# Stepwise edits to a minibinder against L-dopachrome isomerase

Target, L-dopachrome isomerase from Ditrysia: MPCLKIYTNISSYKIPRDFVDKIIPVLAKAVKKDNNKFICVTTGDCQMSFGGESSEPSVIATLESIGNLGPNENKEIVRELSKHLEKELKVKPHRFFLTFYDLLPYNVAKGGVTIEEIGA

Starting design, an 89-residue minibinder: SSLPEEYVINDMKNIRDALEHQSPTDEELADMMADTLKDAGVTDVPFSELVAVVQRGRSFEKLQAYIISVMRKRGKGRFADAVEGVVAQ

Computed backbone of the complex, before any changes:
Amino acid sequence: MPCLKIYTNISSYKIPRDFVDKIIPVLAKAVKKDNNKFICVTTGDCQMSFGGESSEPSVIATLESIGNLGPNENKEIVRELSKHLEKELKVKPHRFFLTFYDLLPYNVAKGGVTIEEIGA
Amino acid sequence: SSLPEEYVINDMKNIRDALEHQSPTDEELADMMADTLKDAGVTDVPFSELVAVVQRGRSFEKLQAYIISVMRKRGKGRFADAVEGVVAQ
């Protein structure tokens, strides 16, 4: 289950209520997994310094996935997410910081078991 | 790219959605209106005026009409047309 965690200094009332839903198709296309495999969470109102600047709209994020996070895949992912964040949140690409975590099945759990245990 | 026009459309949709699904303060609504105007290049409306507009009536239609009127008076008809295209749900 790929997971995107977003932290932003944008006020929560300015984040569209459907933002976490609209980003799923973008993620699924870029990560090349079915839409129903994704979790997205957004935290607004973050006190954030981004390269010494704290007032311009900025995002830091983490993307966790079992596979599909190789060097070439990650280039496409950050390109597509950067376009989407600029369109939806007015965050310029140079103020978007993304960290990728390519996990093994034993690193992920859901329903009280590891993914390794269910053979997924 | 038409990002600035898309921004004002999305800003106005956000105001609509906040009025329908959130309990924004007068100041939060005024701030969202200020962002919508700023995205059209209009930065000369005092914040206190925006708060006063919200206090006189919090309806989507009144806030939309005010934004459109300001944009047209500032020669931003292209952006006013974009905002006018956003309908109440």
């Amino acid at each position: 289950m790929p997971c995107l965690k977003i932290y932003t200094n944008i006020s929560s009332y300015k984040i569209p209520r459907d933002f976490v839903d609209k980003i799923i198709p973008v993620l699924a296309k870029a990560v090349k997994k079915d839409n129903n495999k994704f979790i997205c969470v957004t935290t607004g109102d973050c006190q954030m310094s981004f390269g010494g600047e704290s007032s311009e709209p900025s995002v830091i994020a983490t993307l966790e996935s079992i596979g599909n996070l190789g060097p070439n895949e990650n280039k496409e992912i950050v390109r597509e997410l950067s376009k989407h964040l600029e369109k939806e949140l007015k965050v310029k690409p140079h103020r978007f910081f993304l960290t990728f975590y390519d996990l093994l099945p034993y690193n992920v759990a859901k329903g009280g078991v590891t993914i390794e245990e269910i053979g997924a | 790219s038409s990002l600035p026009e898309e921004y004002v459309i999305n800003d106005m949709k956000n105001i609509r959605d906040a009025l329908e699904h959130q309990s924004p303060t007068d100041e939060e609504l005024a701030d969202m209106m200020a962002d919508t105007l700023k995205d059209a290049g209009v930065t000369d409306v005092p914040f206190s005026e925006l708060v006063a507009v919200v206090q006189r009536g919090r309806s989507f239609e009144k806030l939309q009409a005010y934004i459109i009127s300001v944009m047209r008076k500032r020669g931003k008809g292209r952006f006013a047309d974009a905002v006018e295209g956003v309908v109440a749900q």

The site on the target has two parts. One is a loop running from Tyr13 through Lys14, Ile15 and Pro16 to Arg17. The other is a helical stretch around Glu86 and Lys87, followed by Lys90 in a loop. The binder's first helix spans both parts, while its second presents a mostly acidic face to target Tyr13, Lys14 and Lys90. All structures and binding changes described here are computed, not measured in the laboratory. Each step edits the baseline, meaning the best design up to that point.

## 1. Aspartate 11 to asparagine

The aspartate 11 to asparagine variant is assessed first, and its predicted binding is weaker than that of the starting design. Binder Asp11, in helix 1, forms a salt bridge with target Lys90, whereas asparagine only grazes that lysine. Binder Asp39 also stops packing against it. Since asparagine is nearly the same size as aspartate, the missing charge is the likely cause. The edit is dropped.

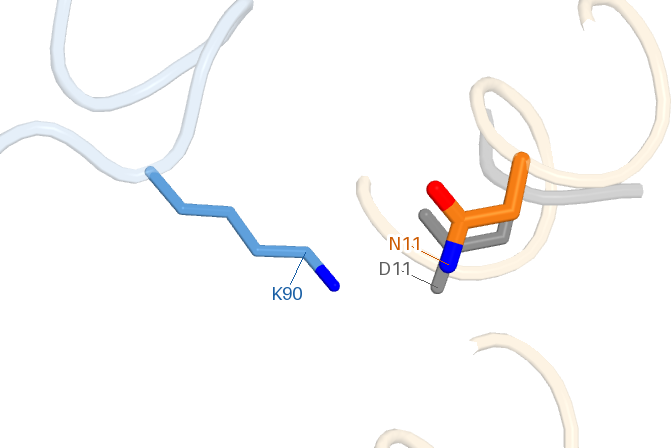
Aspartate 11 to asparagine beside target Lys90, with the old side chain in gray, the new one in orange and the target residue in blue. Dashes in these pictures mark polar contacts in a single prediction; the discussion ignores those that don't recur across predictions.

## 2. Leucine 3 to asparagine and glutamine 22 to proline

It would seem that leucine 3 to asparagine, together with glutamine 22 to proline, leaves predicted affinity far lower. In the baseline, Leu3 of helix 1 rests against target Glu86 and Lys87, and the loop residue Gln22 against target Arg17. The variant cannot be placed reliably on the target. Lost nonpolar packing or a stiffened loop could be responsible, but the effects cannot be separated, and neither edit is kept.

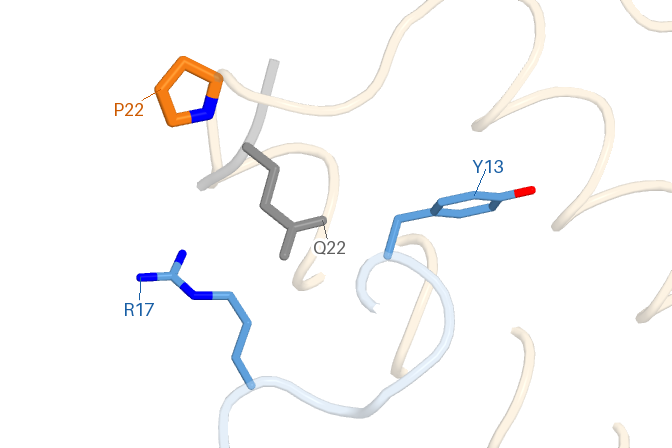
Glutamine 22 to proline, with target Tyr13 and Arg17.

## 3. Asparagine 14 to aspartate

Relative to the baseline, asparagine 14 to aspartate makes the modelled interaction much weaker. Binder Asn14, in helix 1, hydrogen-bonds to the backbone of target Lys14 and lies against target Pro16. No dependable binding arrangement emerges for the variant. An amide can donate a hydrogen bond to a backbone carbonyl and a carboxylate cannot, which may explain why so similar a shape fares so poorly. Asn14 stays.

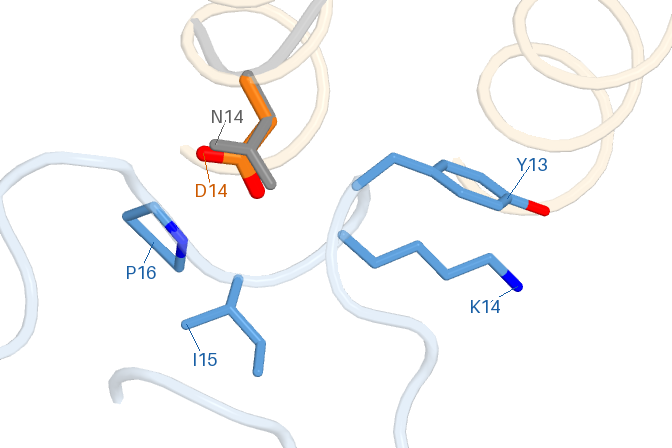
Asparagine 14 to aspartate, overlaid on the earlier design's pose, with target Tyr13, Lys14, Ile15 and Pro16.

## 4. Tyrosine 7 to tryptophan

For tyrosine 7 to tryptophan, the affinity prediction is an improvement over the baseline. Binder Tyr7, in helix 1, hydrogen-bonds to the backbone of target Glu86 and packs against target Lys87 and Lys90. Tryptophan bonds to the backbone of both Glu86 and Lys87 while still lying against Lys90. The indole plausibly suits this spot because it pairs a hydrogen-bond donor with a broad face for the lysine's hydrocarbon stem. Trp7 enters the baseline.

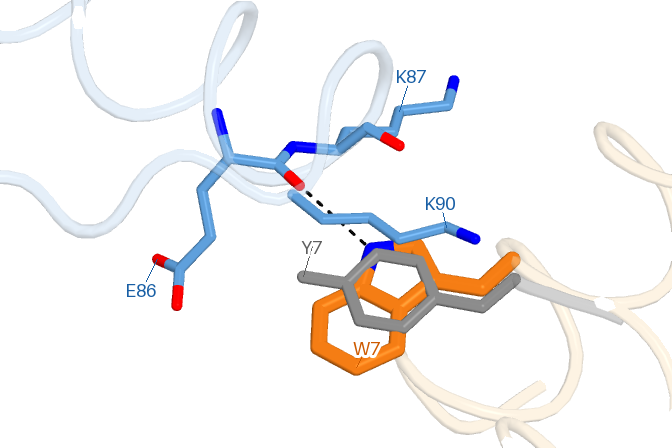
Tyrosine 7 to tryptophan, with target Glu86, Lys87 and Lys90.

## 5. Valine 87 to proline

The valine 87 to proline variant's computed affinity is roughly maintained. Binder position 87 lies in a loop near the C-terminus, and neither residue makes lasting contact with the target. The hydrogen bond from binder Trp7 to the backbone of target Lys87 disappears without evident cost, so that bond may not be the whole of tryptophan's advantage. The edit is not carried forward.

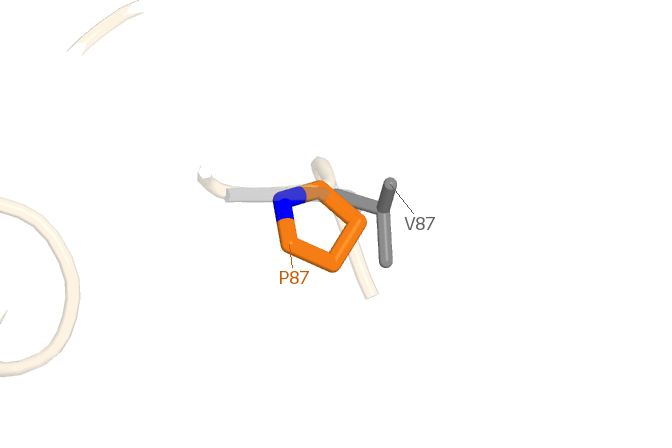
Valine 87 to proline, with no target residue near enough to be drawn.

## 6. Tryptophan 7 to arginine

Against the baseline, tryptophan 7 to arginine sharply lowers predicted affinity. Binder Trp7 engages the backbone of target Glu86 and Lys87 and leans on target Lys90; with arginine, the binder's placement becomes uncertain. Arginine can also donate hydrogen bonds, but it lacks the aromatic ring and brings a positive charge close to two target lysines, a probable mismatch. Trp7 is retained.

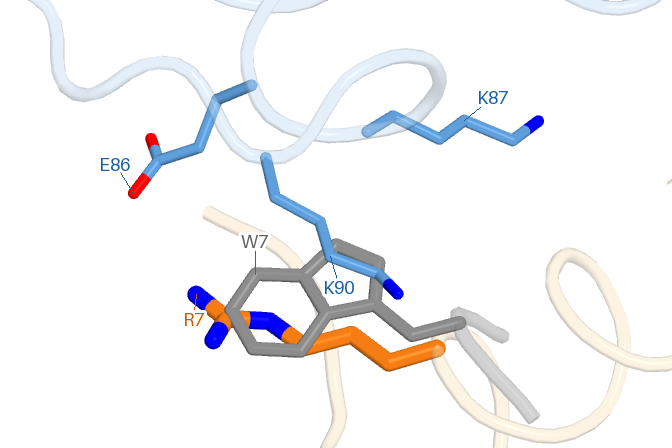
Tryptophan 7 to arginine, with target Glu86, Lys87 and Lys90.

## 7. Glutamine 22 to leucine

Here the glutamine 22 to leucine variant is assessed, and its predicted binding is on par with that of the baseline. Binder Gln22 packs against target Arg17, which leucine hardly reaches. That contact therefore appears to contribute little, and a nonpolar side chain brings no evident benefit in this loop. The baseline is unchanged.

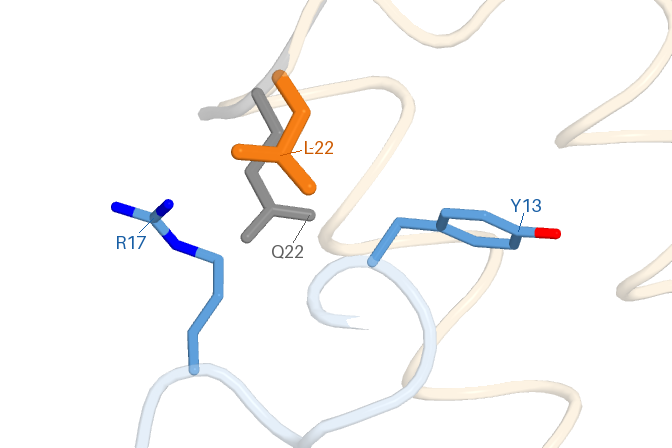
Glutamine 22 to leucine, with target Tyr13 and Arg17.

## 8. Aspartate 31 to arginine

Aspartate 31 to arginine appears to leave computed affinity far lower. Binder Asp31, in helix 2, forms a hydrogen bond with target Tyr13 and a salt bridge with target Lys14. The variant yields no trustworthy complex, so its contacts are unknown. Reversing the charge presumably turns attraction to Lys14 into repulsion, and the longer side chain may also crowd the target loop. The edit is discarded.

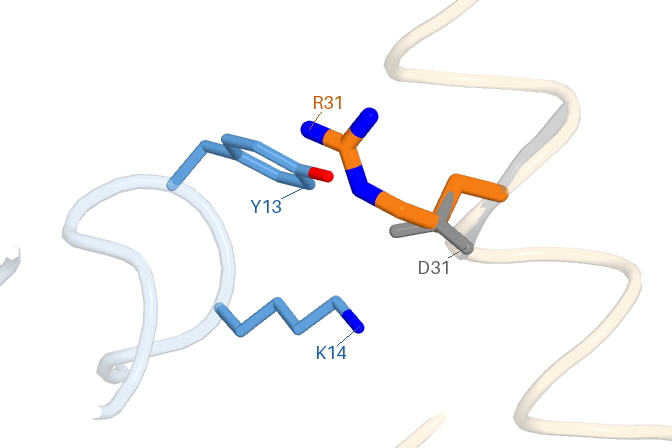
Aspartate 31 to arginine, overlaid on the earlier design's pose, with target Tyr13 and Lys14.

## 9. Glutamine 22 to glycine

Compared with the baseline, glutamine 22 to glycine makes the predicted interaction stronger. Glycine gives up the packing against target Arg17 and only brushes target Tyr13, but other binder residues gain contacts. Ala18 now packs against Tyr13, the Ser23 backbone hydrogen-bonds to it, and Asn14 adds packing against target Lys14. Meanwhile, binder Asp31 loses its hydrogen bond to Tyr13.

Leucine also loosens the Arg17 contact, yet brings no gain. The benefit therefore probably comes from glycine's small size or backbone freedom, which could let the binder loop settle around Tyr13. Gly22 joins Trp7 in the baseline.

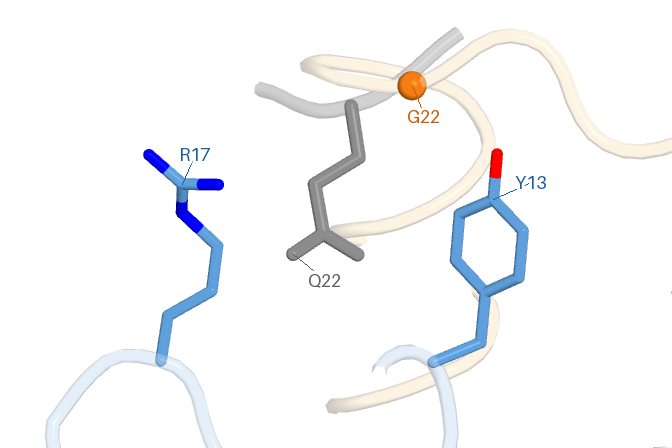
Glutamine 22 to glycine, with target Tyr13 and Arg17.

## 10. Asparagine 14 to alanine

The asparagine 14 to alanine variant's predicted affinity decreases greatly. Binder Asn14 both bonds to the backbone of target Lys14 and packs against that residue, whereas alanine holds no stable contact. Binder Ala18 and Ser23 also lose their hold on target Tyr13, and Trp7 loses its bond to target Lys87. New hydrogen bonds from binder Asn10 to the Lys87 backbone and from binder Asp31 to Tyr13 do not compensate. These scattered changes suggest that Asn14 helps position the whole helix, and it remains in the baseline.

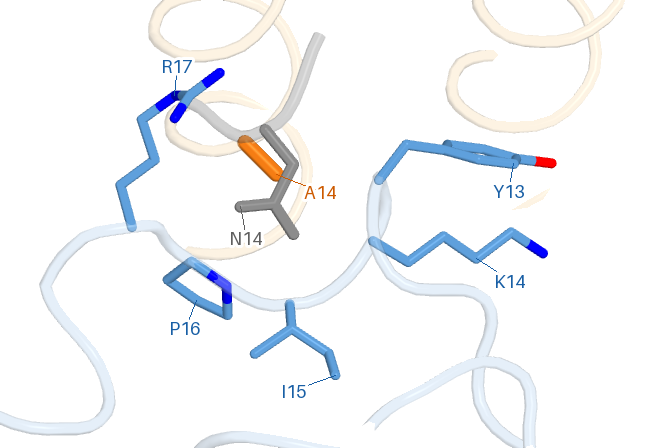
Asparagine 14 to alanine, with the target loop from Tyr13 to Arg17.

## 11. Asparagine 10 to methionine and aspartate 17 to proline

With the baseline as reference, asparagine 10 to methionine plus aspartate 17 to proline greatly lowers modelled affinity. Both positions are in helix 1. Binder Asn10 only skims target Lys22, Lys87 and Glu88, while methionine packs against target Glu88 and Lys90. Proline largely gives up the contact of Asp17 with target Arg17.

Packing is also lost between binder Glu6, Asn14 and Ala18 and target Lys87, Lys14 and Tyr13, respectively, although binder Asp31 regains its bond to Tyr13. Proline lacks the backbone amide hydrogen that a helix needs, so distortion is a reasonable explanation, but a cost from methionine cannot be excluded. Both edits are dropped.

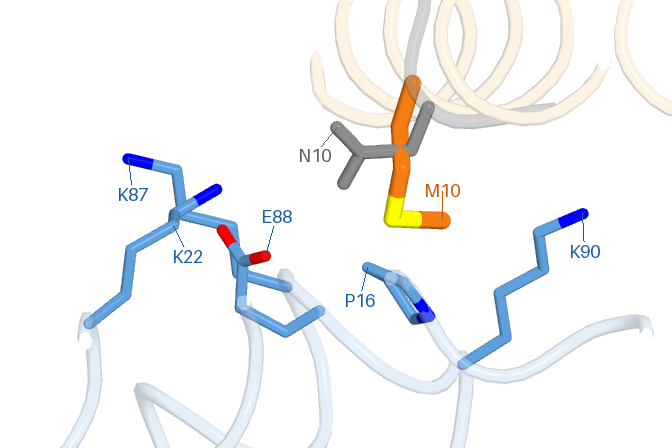
Asparagine 10 to methionine, with target Pro16, Lys22, Lys87, Glu88 and Lys90.

## 12. Asparagine 14 to leucine and isoleucine 67 to valine

This step assesses asparagine 14 to leucine with isoleucine 67 to valine, and predicted binding is weaker than that of the baseline. Leucine packs against target Lys14 and Pro16 but cannot make asparagine's hydrogen bond to the target backbone. Binder Asp35 gains packing against Lys14, while binder Leu3 and Glu6 lose theirs against target Glu86 and Lys87, respectively. Position 67, in binder helix 4, has no persistent target contact before or after. Neither edit is kept.

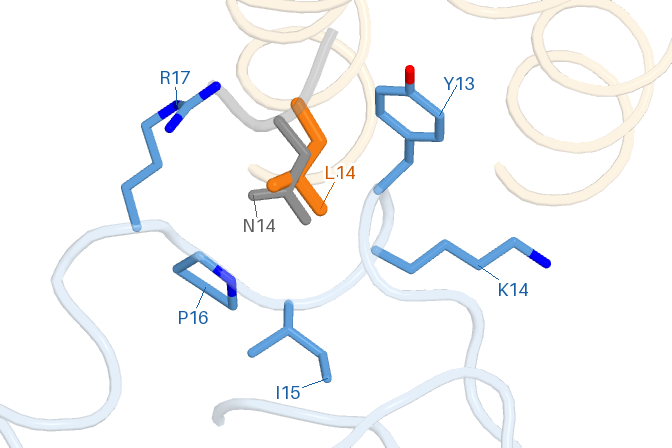
Asparagine 14 to leucine, with target Tyr13, Lys14, Ile15, Pro16 and Arg17.

## 13. Asparagine 14 to leucine

It would seem that asparagine 14 to leucine, on its own, leaves predicted affinity lower than the baseline's. Leucine again lies against target Lys14 and Pro16 without the hydrogen bond, and binder Glu6 again parts from target Lys87. The valine of step 12 is thus not needed for a decline. Leucine costs less than alanine, which suggests that packing replaces part of what asparagine supplies. The baseline keeps Asn14.

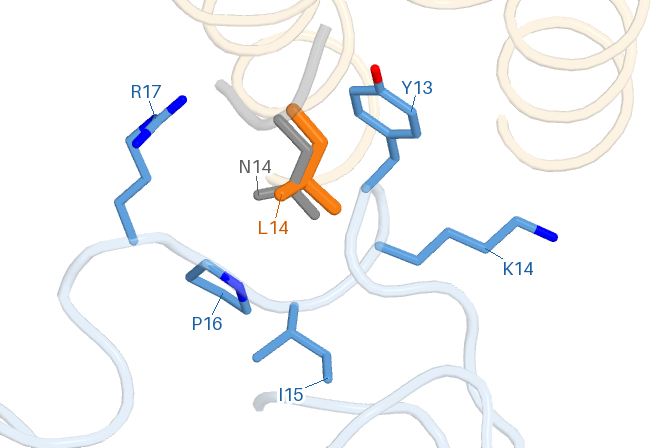
Asparagine 14 to leucine, with the target loop from Tyr13 to Arg17.

## 14. Glutamate 6 to glutamine and glutamine 55 to arginine

Relative to the baseline, glutamate 6 to glutamine combined with glutamine 55 to arginine makes the computed interaction stronger. Binder residue 6, in helix 1, packs against target Lys87 both before and after. Residue 55, in helix 3, has no sustained contact with the target in either form. The contacts do not explain the gain, and neither edit can be credited alone. Both enter the baseline.

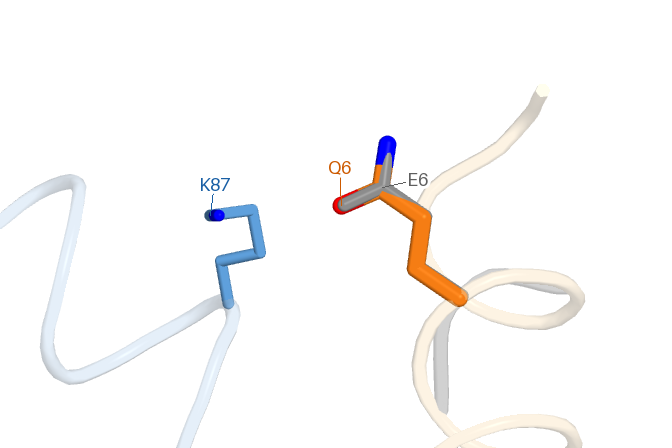
Glutamate 6 to glutamine, with target Lys87.

## 15. Asparagine 10 to glutamate and aspartate 39 to serine

For asparagine 10 to glutamate with aspartate 39 to serine, the affinity prediction is a steep decline. In the current baseline, binder Asn10 hydrogen-bonds to target Glu88, and Asp39 of helix 2 packs against target Lys90 and forms a salt bridge with it. The variant has no well-defined position on the target. Glutamate may repel Glu88, and serine cannot pair charges with Lys90, so either edit could be at fault. Neither is adopted.

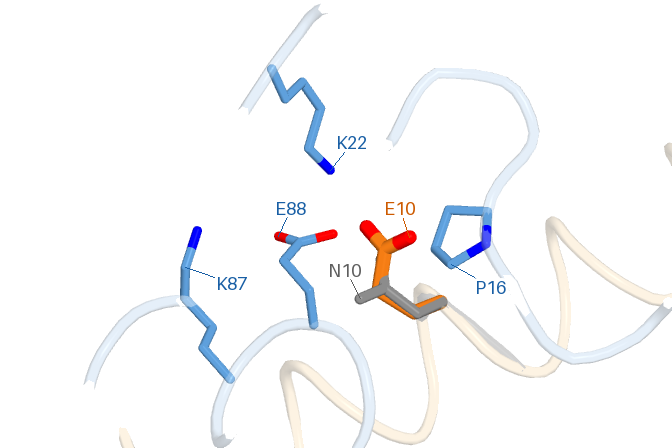
Asparagine 10 to glutamate, overlaid on the earlier design's pose, with target Pro16, Lys22, Lys87 and Glu88.

## 16. Histidine 21 to asparagine and aspartate 39 to asparagine

With histidine 21 to asparagine and aspartate 39 to asparagine, predicted affinity decreases markedly. At binder position 21, in helix 1, asparagine lies against target Arg17 as histidine does. Binder Asn39 keeps the packing against target Lys90 but loses the salt bridge. That loss is the likelier cause and agrees with steps 1 and 15, although no variant isolates position 39. The baseline stands.

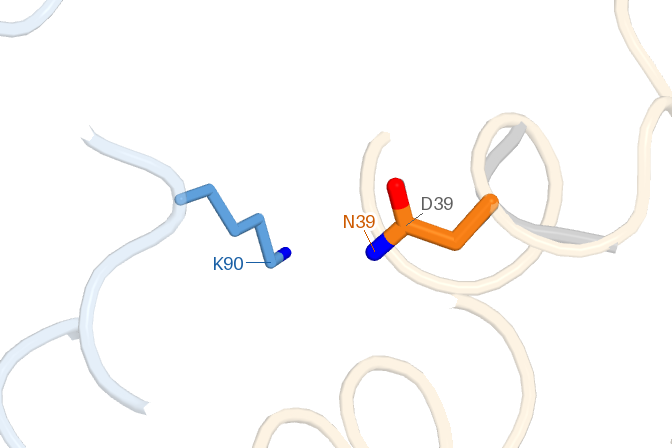
Aspartate 39 to asparagine, with target Lys90.

## The final design

The best design overall is that of step 14. It carries glutamate 6 to glutamine, tyrosine 7 to tryptophan, glutamine 22 to glycine and glutamine 55 to arginine. Its predicted binding is far stronger than that of the starting design, and its interface is modelled with confidence.

Final sequence: SSLPEQWVINDMKNIRDALEHGSPTDEELADMMADTLKDAGVTDVPFSELVAVVRRGRSFEKLQAYIISVMRKRGKGRFADAVEGVVAQ

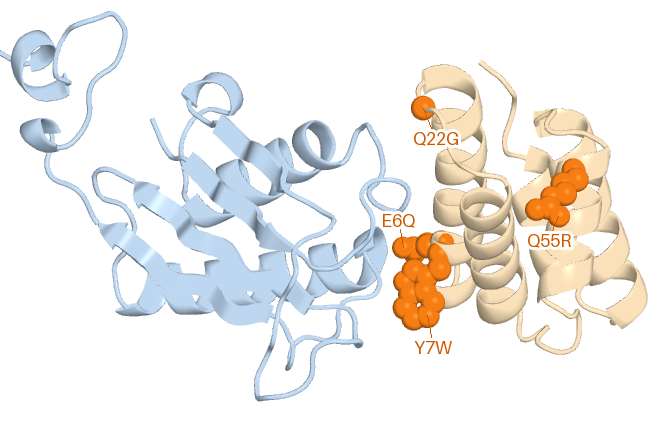
The whole final complex, with the target in pale blue, the binder in pale orange and the side chains that differ from the start as orange spheres.

## What this target wants from a binder

The predictions favor acidic side chains facing two target lysines: binder Asp11 and Asp39 at Lys90, and binder Asp31 and Asp35 at Lys14. Single edits support this at positions 11 and 31, whereas Asp39 changes only in paired edits and Asp35 is untested.

They also favor side chains that hydrogen-bond to the target backbone. Binder position 7 does best with tryptophan, a large aromatic donor. Position 14 does best with asparagine, a neutral amide that aspartate, alanine and leucine all fail to replace.

At binder position 22, glycine is preferred, apparently because it helps Ala18 and Ser23 engage target Tyr13, which binder Pro24, Glu28 and Met32 also contact. Binder Leu3, Gln6 and Asn10 line the target's helical stretch, and binder Asp17 and His21 meet target Arg17, though their individual contributions are unresolved.

The predictions argue against arginine at binder positions 7 and 31 and against neutralizing the partners of target Lys90. More tentatively, they also argue against proline within helix 1 or at position 22 just beyond it.